Student: The target is the C-terminal domain of a Spo0A-type sporulation initiation factor from Eubacteriales, and the binder is a 71-residue minibinder.

Target: MQLIYETLRSLGLTSKYQGYQQLAEATKIVLENDNLMLNVTKNIYPEVAFRMKVTPQSVERNIRTAIEVCWRQSGPEGFSKIAGCNITRIPTNAEFIDMFAFYIKTHS

Starting design: SRVDRQIRNAIRSIAASREFFREALKNAKDPEDRRATIRYYIRLFKDDFKELRELYRQRRRNRRTGVAPDA

The two are predicted to dock like this:
């Protein structure tokens, strides 16, 4: 968990965004079982919503906002460092969670 | 059989989604959030029942042709 939050902060995301904790929880779920990436709408958002006592569509929206904050603050260069390859467009929620979980897994 | 396992897993997944749906409705903040929650789970249940129908069709085909259920 410490590396997850440190990395999100390095991308410019802070706890003033609801998506900060929700994105961290989504990442934790994927680290526990990466098969869940096959269907984030069914497997990820409902679980985050259950754990955090919110709704799955709000999780989806809040994570989208959080990723947009990261993109605005760190840009393609910041995302490319996390992805390990050239990122030129803002990723989808699923794409970000997948690459972010992999980054955490390989740097922890 | 593998198809039988897939059917059981699909049914179990639907039951879990039903429990998540009940909890999400309790957590909805306002009527718009409640309606969005209902739409979210209707989409999930539609996909689940489509998958279940396809699995039952496969099991019926396997039984008609004598194809080994585990591959």
């Amino acid at each position: 968990m410490q590396l997850i939050y440190e990395t999100l902060r390095s991308l410019g995301l802070t706890s003033k965004y609801q998506g900060y904790q929700q994105l961290a929880e989504a990442t934790k779920i994927v680290l526990e079982n990466d098969n869940l990436m096959l269907n984030v709408t069914k497997n990820i958002y409902p679980e985050v919503a259950f754990r955090m006592k919110v709704t799955p569509q709000s999780v989806e929206r809040n994570i989208r906002t959080a990723i947009e904050v990261c993109w605005r603050q760190s840009g393609p260069e910041g995302f490319s460092k996390i992805a390990g390859c050239n990122i030129t467009r803002i990723p989808t929620n699923a794409e970000f969670i997948d690459m972010f979980a992999f980054y955490i897994k390989t740097h922890s | 059989s593998r198809v039988d396992r897939q059917i059981r897993n699909a049914i179990r997944s639907i039951a879990a989604s039903r429990e998540f749906f009940r909890e999400a409705l309790k957590n909805a903040k306002d009527p718009e959030d409640r309606r969005a929650t209902i739409r979210y789970y209707i989409r999930l249940f539609k996909d689940d029942f489509k998958e279940l129908r396809e699995l039952y069709r496969q099991r019926r085909r396997n039984r008609r042709t004598g194809v080994a259920p585990d591959a």

How does the design sit?

Tutor: Every structure and outcome here is computed, with no binding measured. Two binder helices face the target. On the first, S13 and S17 hydrogen-bond to target K42, F20 lies against target P46 and F50, E23 also meets F50, and N27 reaches the target loop at K53 and V54. On the second, D33, A36 and T37 gather around target Q57. Binder Y40, Y41 and L44 together cover target T41, K42, Y45, P56 and Q57, and binder D48 forms a salt bridge with K42.

Student: Taking this design as the parent, would you expect S13W to destabilise the complex?

Tutor: Yes, it is likely destabilised greatly. The serine hydrogen-bonds to target K42, whereas the tryptophan candidate cannot be placed reliably. The bulky ring may not fit there.

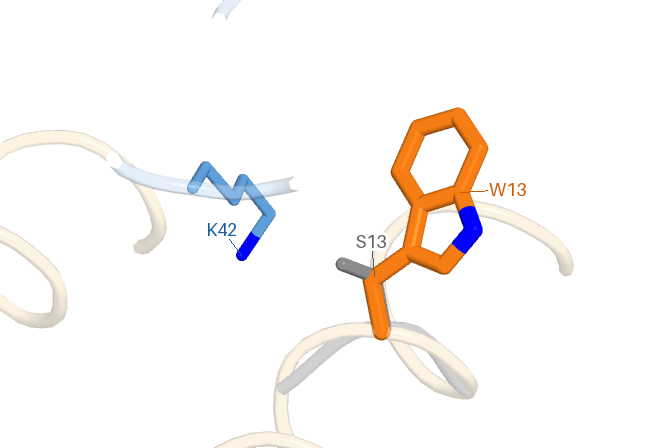
S13W is overlaid on the parent's pose near target K42, with the old side chain gray, the new one orange and target residues blue. In every panel, a dashed line is a polar contact in that particular model; the text goes by what most predictions agree on, which may be fewer bonds.

Student: Can you tell me if T37S+D48T makes a weaker binder?

Tutor: Yes, it is predicted to be weaker. S37 keeps the hydrogen bond to target Q57, but the neutral T48 only grazes target K42, losing the salt bridge. Binder S17 also loses its bond to K42, and binder L44 its packing against target T41. The missing charge is a plausible cause, though neither change appears alone.

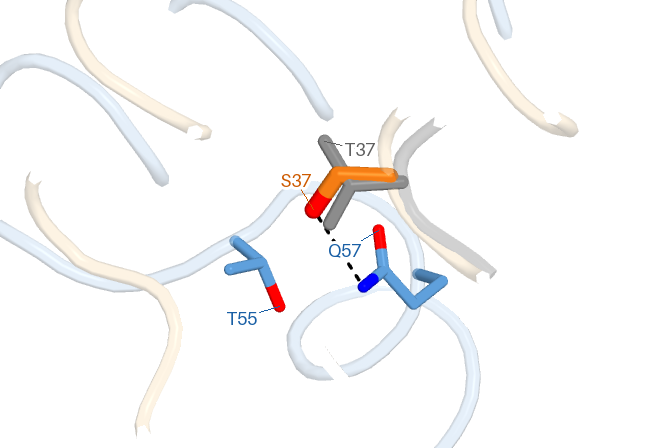
T37S is shown beside target T55 and Q57.

Student: Compare F20I with the parent: which binds more tightly?

Tutor: The parent, by prediction. Phenylalanine spans target P46 and F50, while isoleucine reaches only P46, and binder S17 loses its bond to target K42. A broad aromatic ring seems to cover this nonpolar patch better.

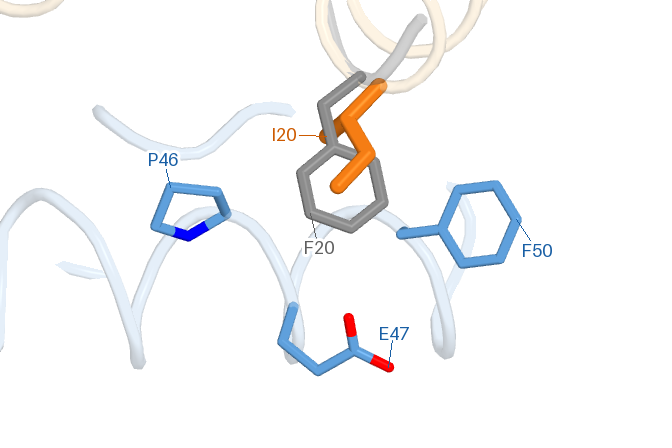
F20I is shown with target P46, E47 and F50.

Student: Is A24G an upgrade for binding?

Tutor: No, it's a large predicted downgrade. Alanine only brushes target V54, T55 and P56, yet with glycine no dependable binding arrangement emerges. Glycine's flexibility may loosen the first helix.

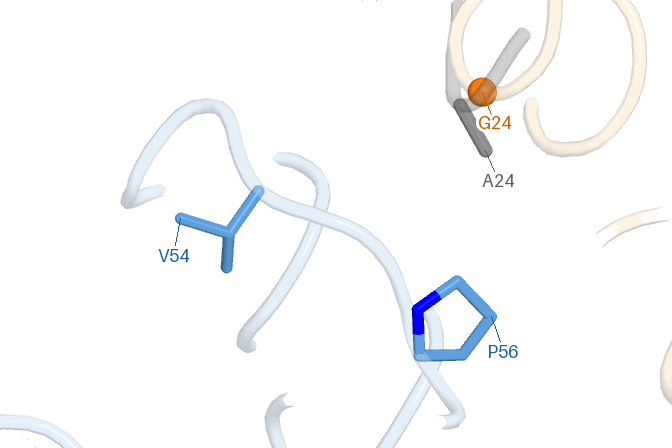
A24G is overlaid on the parent's pose beside target V54 and P56.

Student: Is F20N+D48E expected to enhance or reduce affinity?

Tutor: It is expected to reduce it sharply. The changes alter both the ring lying on target P46 and F50 and the acid paired with target K42, and the candidate's placement is too uncertain to read new contacts. Polar asparagine probably suits that patch poorly, but the longer acid could also contribute.

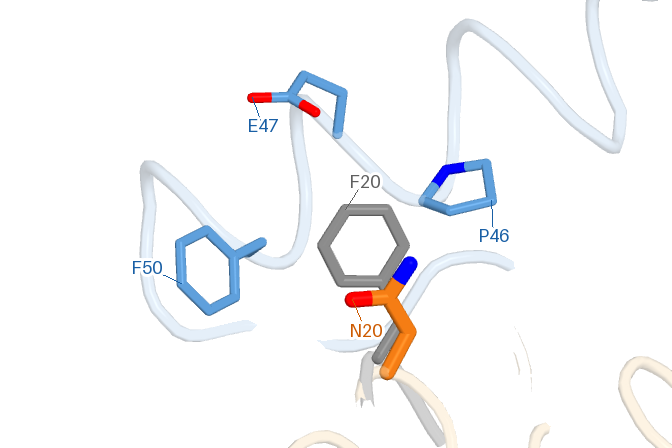
F20N is overlaid on the parent's pose with target P46, E47 and F50.

Student: Would you expect E19I to destabilise the complex?

Tutor: No, the complex is likely stabilised, and this candidate becomes the parent. Neither side chain has a lasting contact with the target, so the contacts don't explain the gain.

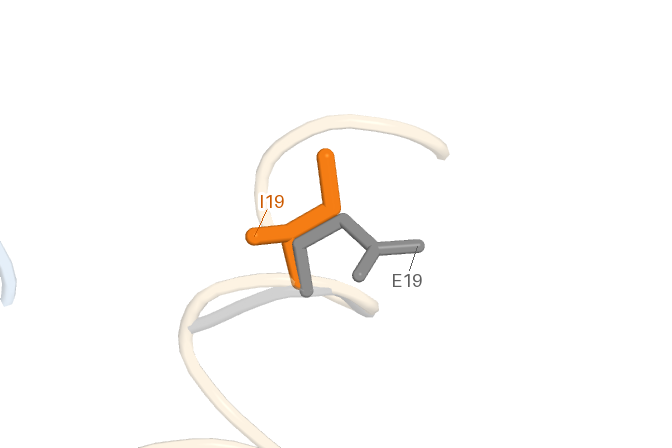
E19I is shown with no target residue close enough to draw.

Student: I wonder whether A68P makes this a weaker binder.

Tutor: Not weaker, just equivalent in the prediction, so the parent stays. This binder loop position makes no steady contact with the target as either alanine or proline.

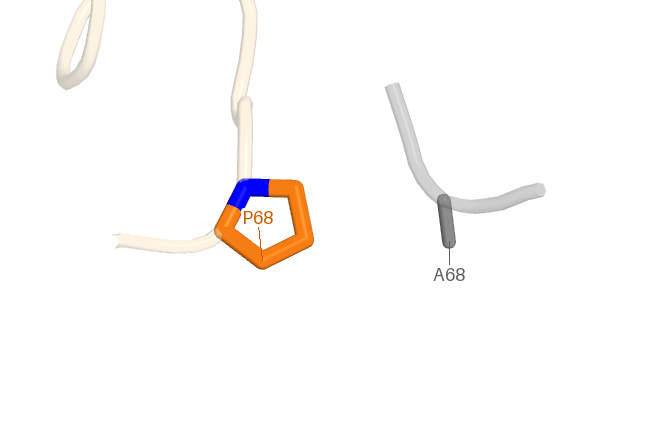
A68P is shown with the parent overlaid on the candidate's pose and no target residue nearby.

Student: Which binds more tightly, E23K+L44Y or the parent?

Tutor: The parent is predicted to, by a wide margin. Its E23 rests against target F50, and its L44 against target T41 and K42, while the candidate finds no convincing fit. The charge reversal, the larger ring or both could be responsible.

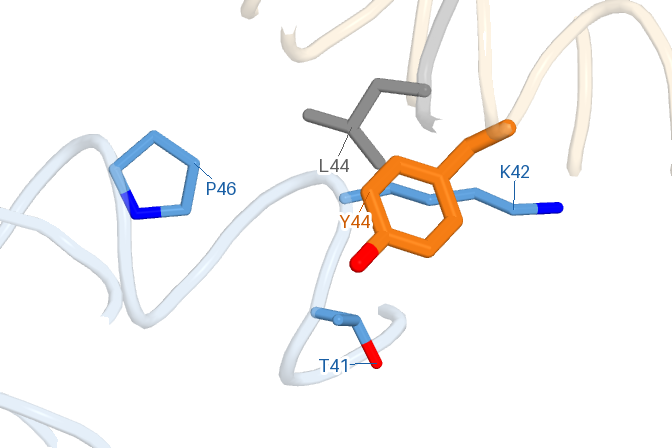
L44Y is shown with target T41, K42 and P46.

Student: Is N27V an upgrade over the parent?

Tutor: Yes, it's a predicted upgrade, and it joins E19I in the parent. Asparagine lies against target K53 and V54 and hydrogen-bonds to the V54 backbone. Valine gives up that bond but keeps the packing. A compact nonpolar group may suit this spot because it avoids the cost of stripping water from an amide.

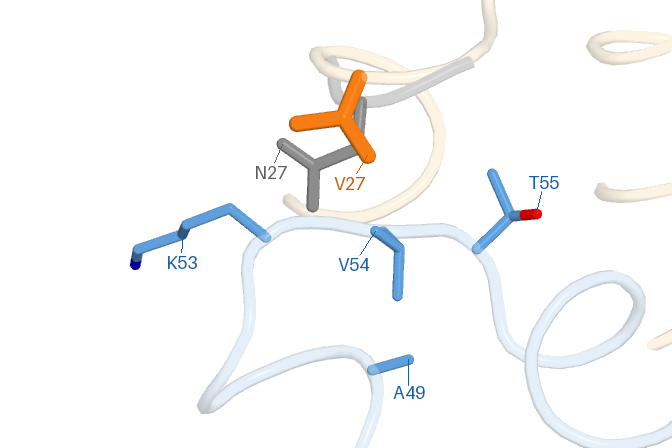
N27V is shown with target A49, K53, V54 and T55.

Student: Should A10L enhance or reduce affinity?

Tutor: It is expected to do neither, so the parent is unchanged. Alanine has no persistent target contact, and leucine only skims target K42, apparently too lightly to matter.

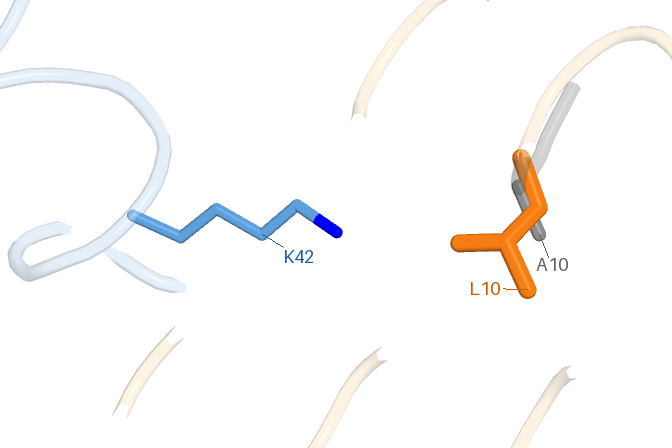
A10L is shown near target K42.

Student: Would A36K destabilise the complex?

Tutor: No, stability likely stays about the same, and the parent keeps alanine. Both residues lie against target Q57. Lysine also brings a positive charge near the positive target R61, with no evident net penalty.

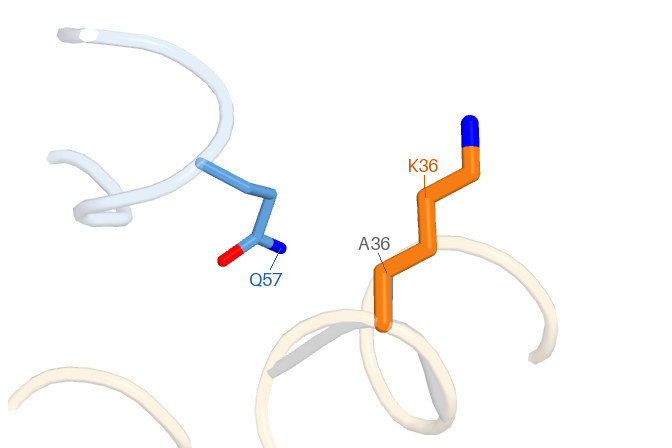
A36K is shown beside target Q57.

Student: Could you tell me if V27L+A28V weakens binding?

Tutor: Yes, predicted binding is far weaker. L27 still meets target K53 but loses V54, while binder loop position 28 only brushes target T55 either way. Elsewhere, binder Y41 gains contact with target P46, but binder D33 and A36 let go of target Q57. The added bulk may shift the binder, though the two changes can't be separated.

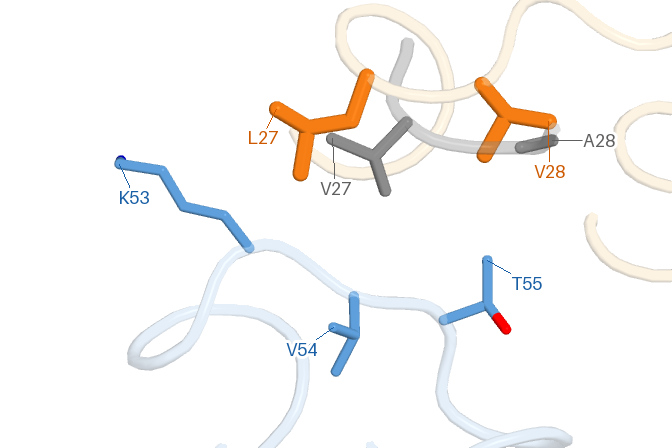
V27L+A28V is shown with target K53, V54 and T55.

Student: Between D33N and the parent, which binds more tightly?

Tutor: Neither; they are modelled as about equivalent, and D33 stays. Asparagine preserves both the backbone and side-chain hydrogen bonding to target Q57, suggesting that this position doesn't need a negative charge.

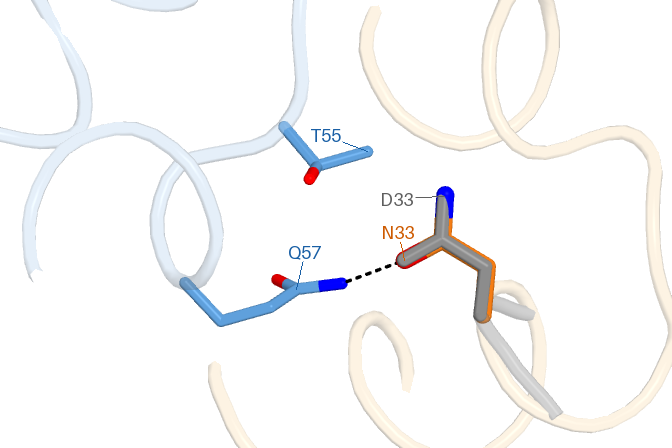
D33N is shown beside target T55 and Q57.

Student: Would A24L+V27L be an upgrade for binding?

Tutor: No, it's a predicted downgrade. Where alanine makes only glancing contact, L24 presses against target P46, A49, F50 and P56, and position 27 trades target K53 and V54 for F50. Binder R43 gains a salt bridge with target E60, and binder D33 meets target T55. However, D33 and A36 again lose target Q57. The new contacts apparently don't make up for those displaced.

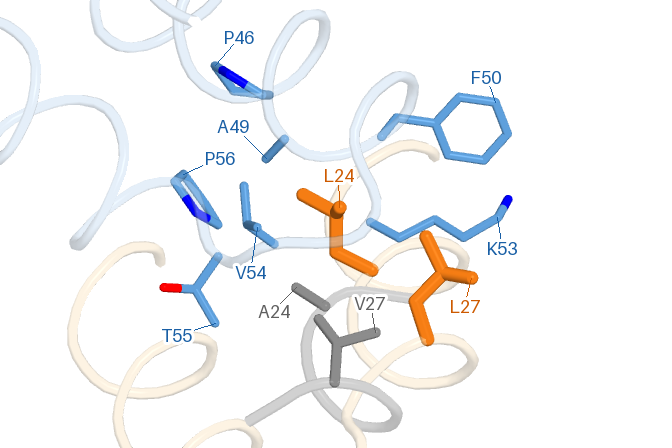
A24L+V27L is shown with target P46, A49, F50, K53, V54, T55 and P56.

Student: Is A36Q expected to raise or lower affinity?

Tutor: It is expected to do neither, so the parent stands. Glutamine rests against target Q57 as alanine and lysine do, which suggests a tolerant position.

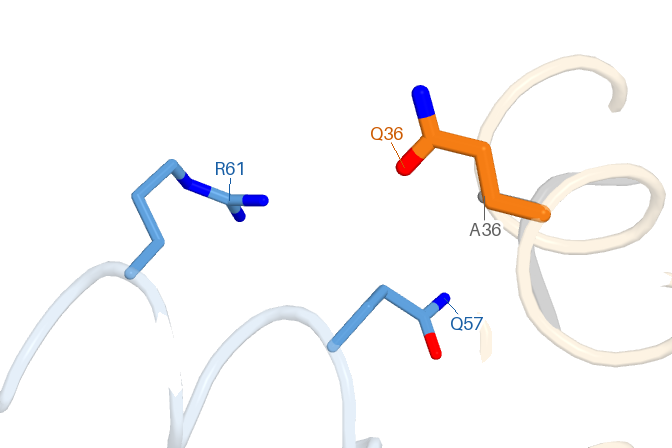
A36Q is shown with target Q57 and R61.

Student: Would you expect A10L+A16K to destabilise the complex?

Tutor: No, the complex is likely stabilised, and both changes are kept. Neither alanine has a steady target contact. L10 now grazes target K42, and K16 forms a salt bridge with target E47. Since A10L alone makes little difference to the same parent, the new charge pair probably supplies the gain, although a joint effect remains possible.

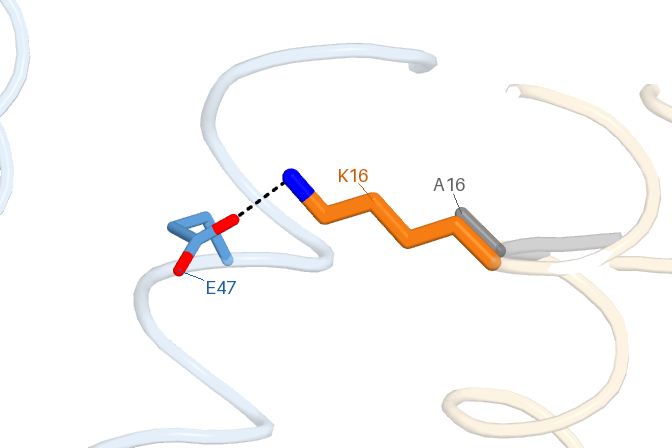
A16K is shown beside target E47.

Student: Which design is best overall?

Tutor: The one carrying A10L+A16K+E19I+N27V. It has a confidently modelled interface and is predicted to bind far better than the starting design.

Its sequence is: SRVDRQIRNLIRSIAKSRIFFREALKVAKDPEDRRATIRYYIRLFKDDFKELRELYRQRRRNRRTGVAPDA

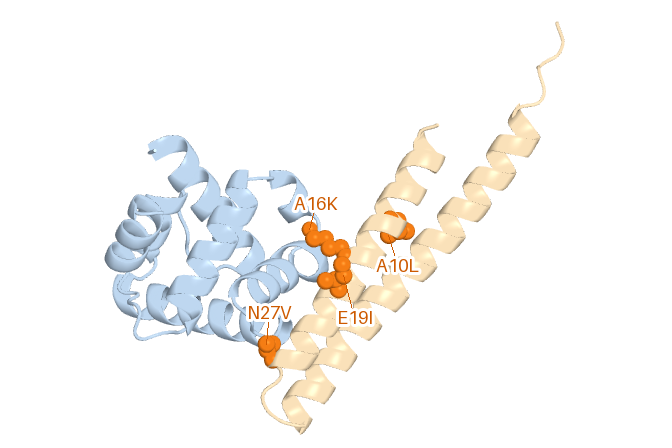
The whole complex shows the target in pale blue and the binder in pale orange, with the A10L+A16K+E19I+N27V side chains as orange spheres.

Student: So what does this target want from a binder?

Tutor: On the binder's first helix, the predictions favor an aromatic ring at 20 over target P46 and F50, a compact valine at 27 against target K53 and V54, and probably a positive side chain at 16 facing target E47. They also favor alanine at 24 and, for no visible reason, isoleucine at 19.

On the second helix, they favor keeping hydrogen-bonding side chains at 33 and 37 for target Q57, and probably aspartate at 48 for target K42. Binder Y40, Y41 and L44 supply packing across target T41, K42, P56 and Q57, though no candidate varies the tyrosines. Binder positions 10, 36 and 68 tolerate the changes tried.

The predictions argue against tryptophan at 13, glycine at 24, losing the ring at 20, and the E23K+L44Y pair. They also disfavor leucine at 27 combined with extra bulk at 24 or 28, as both combinations cost contacts with target Q57.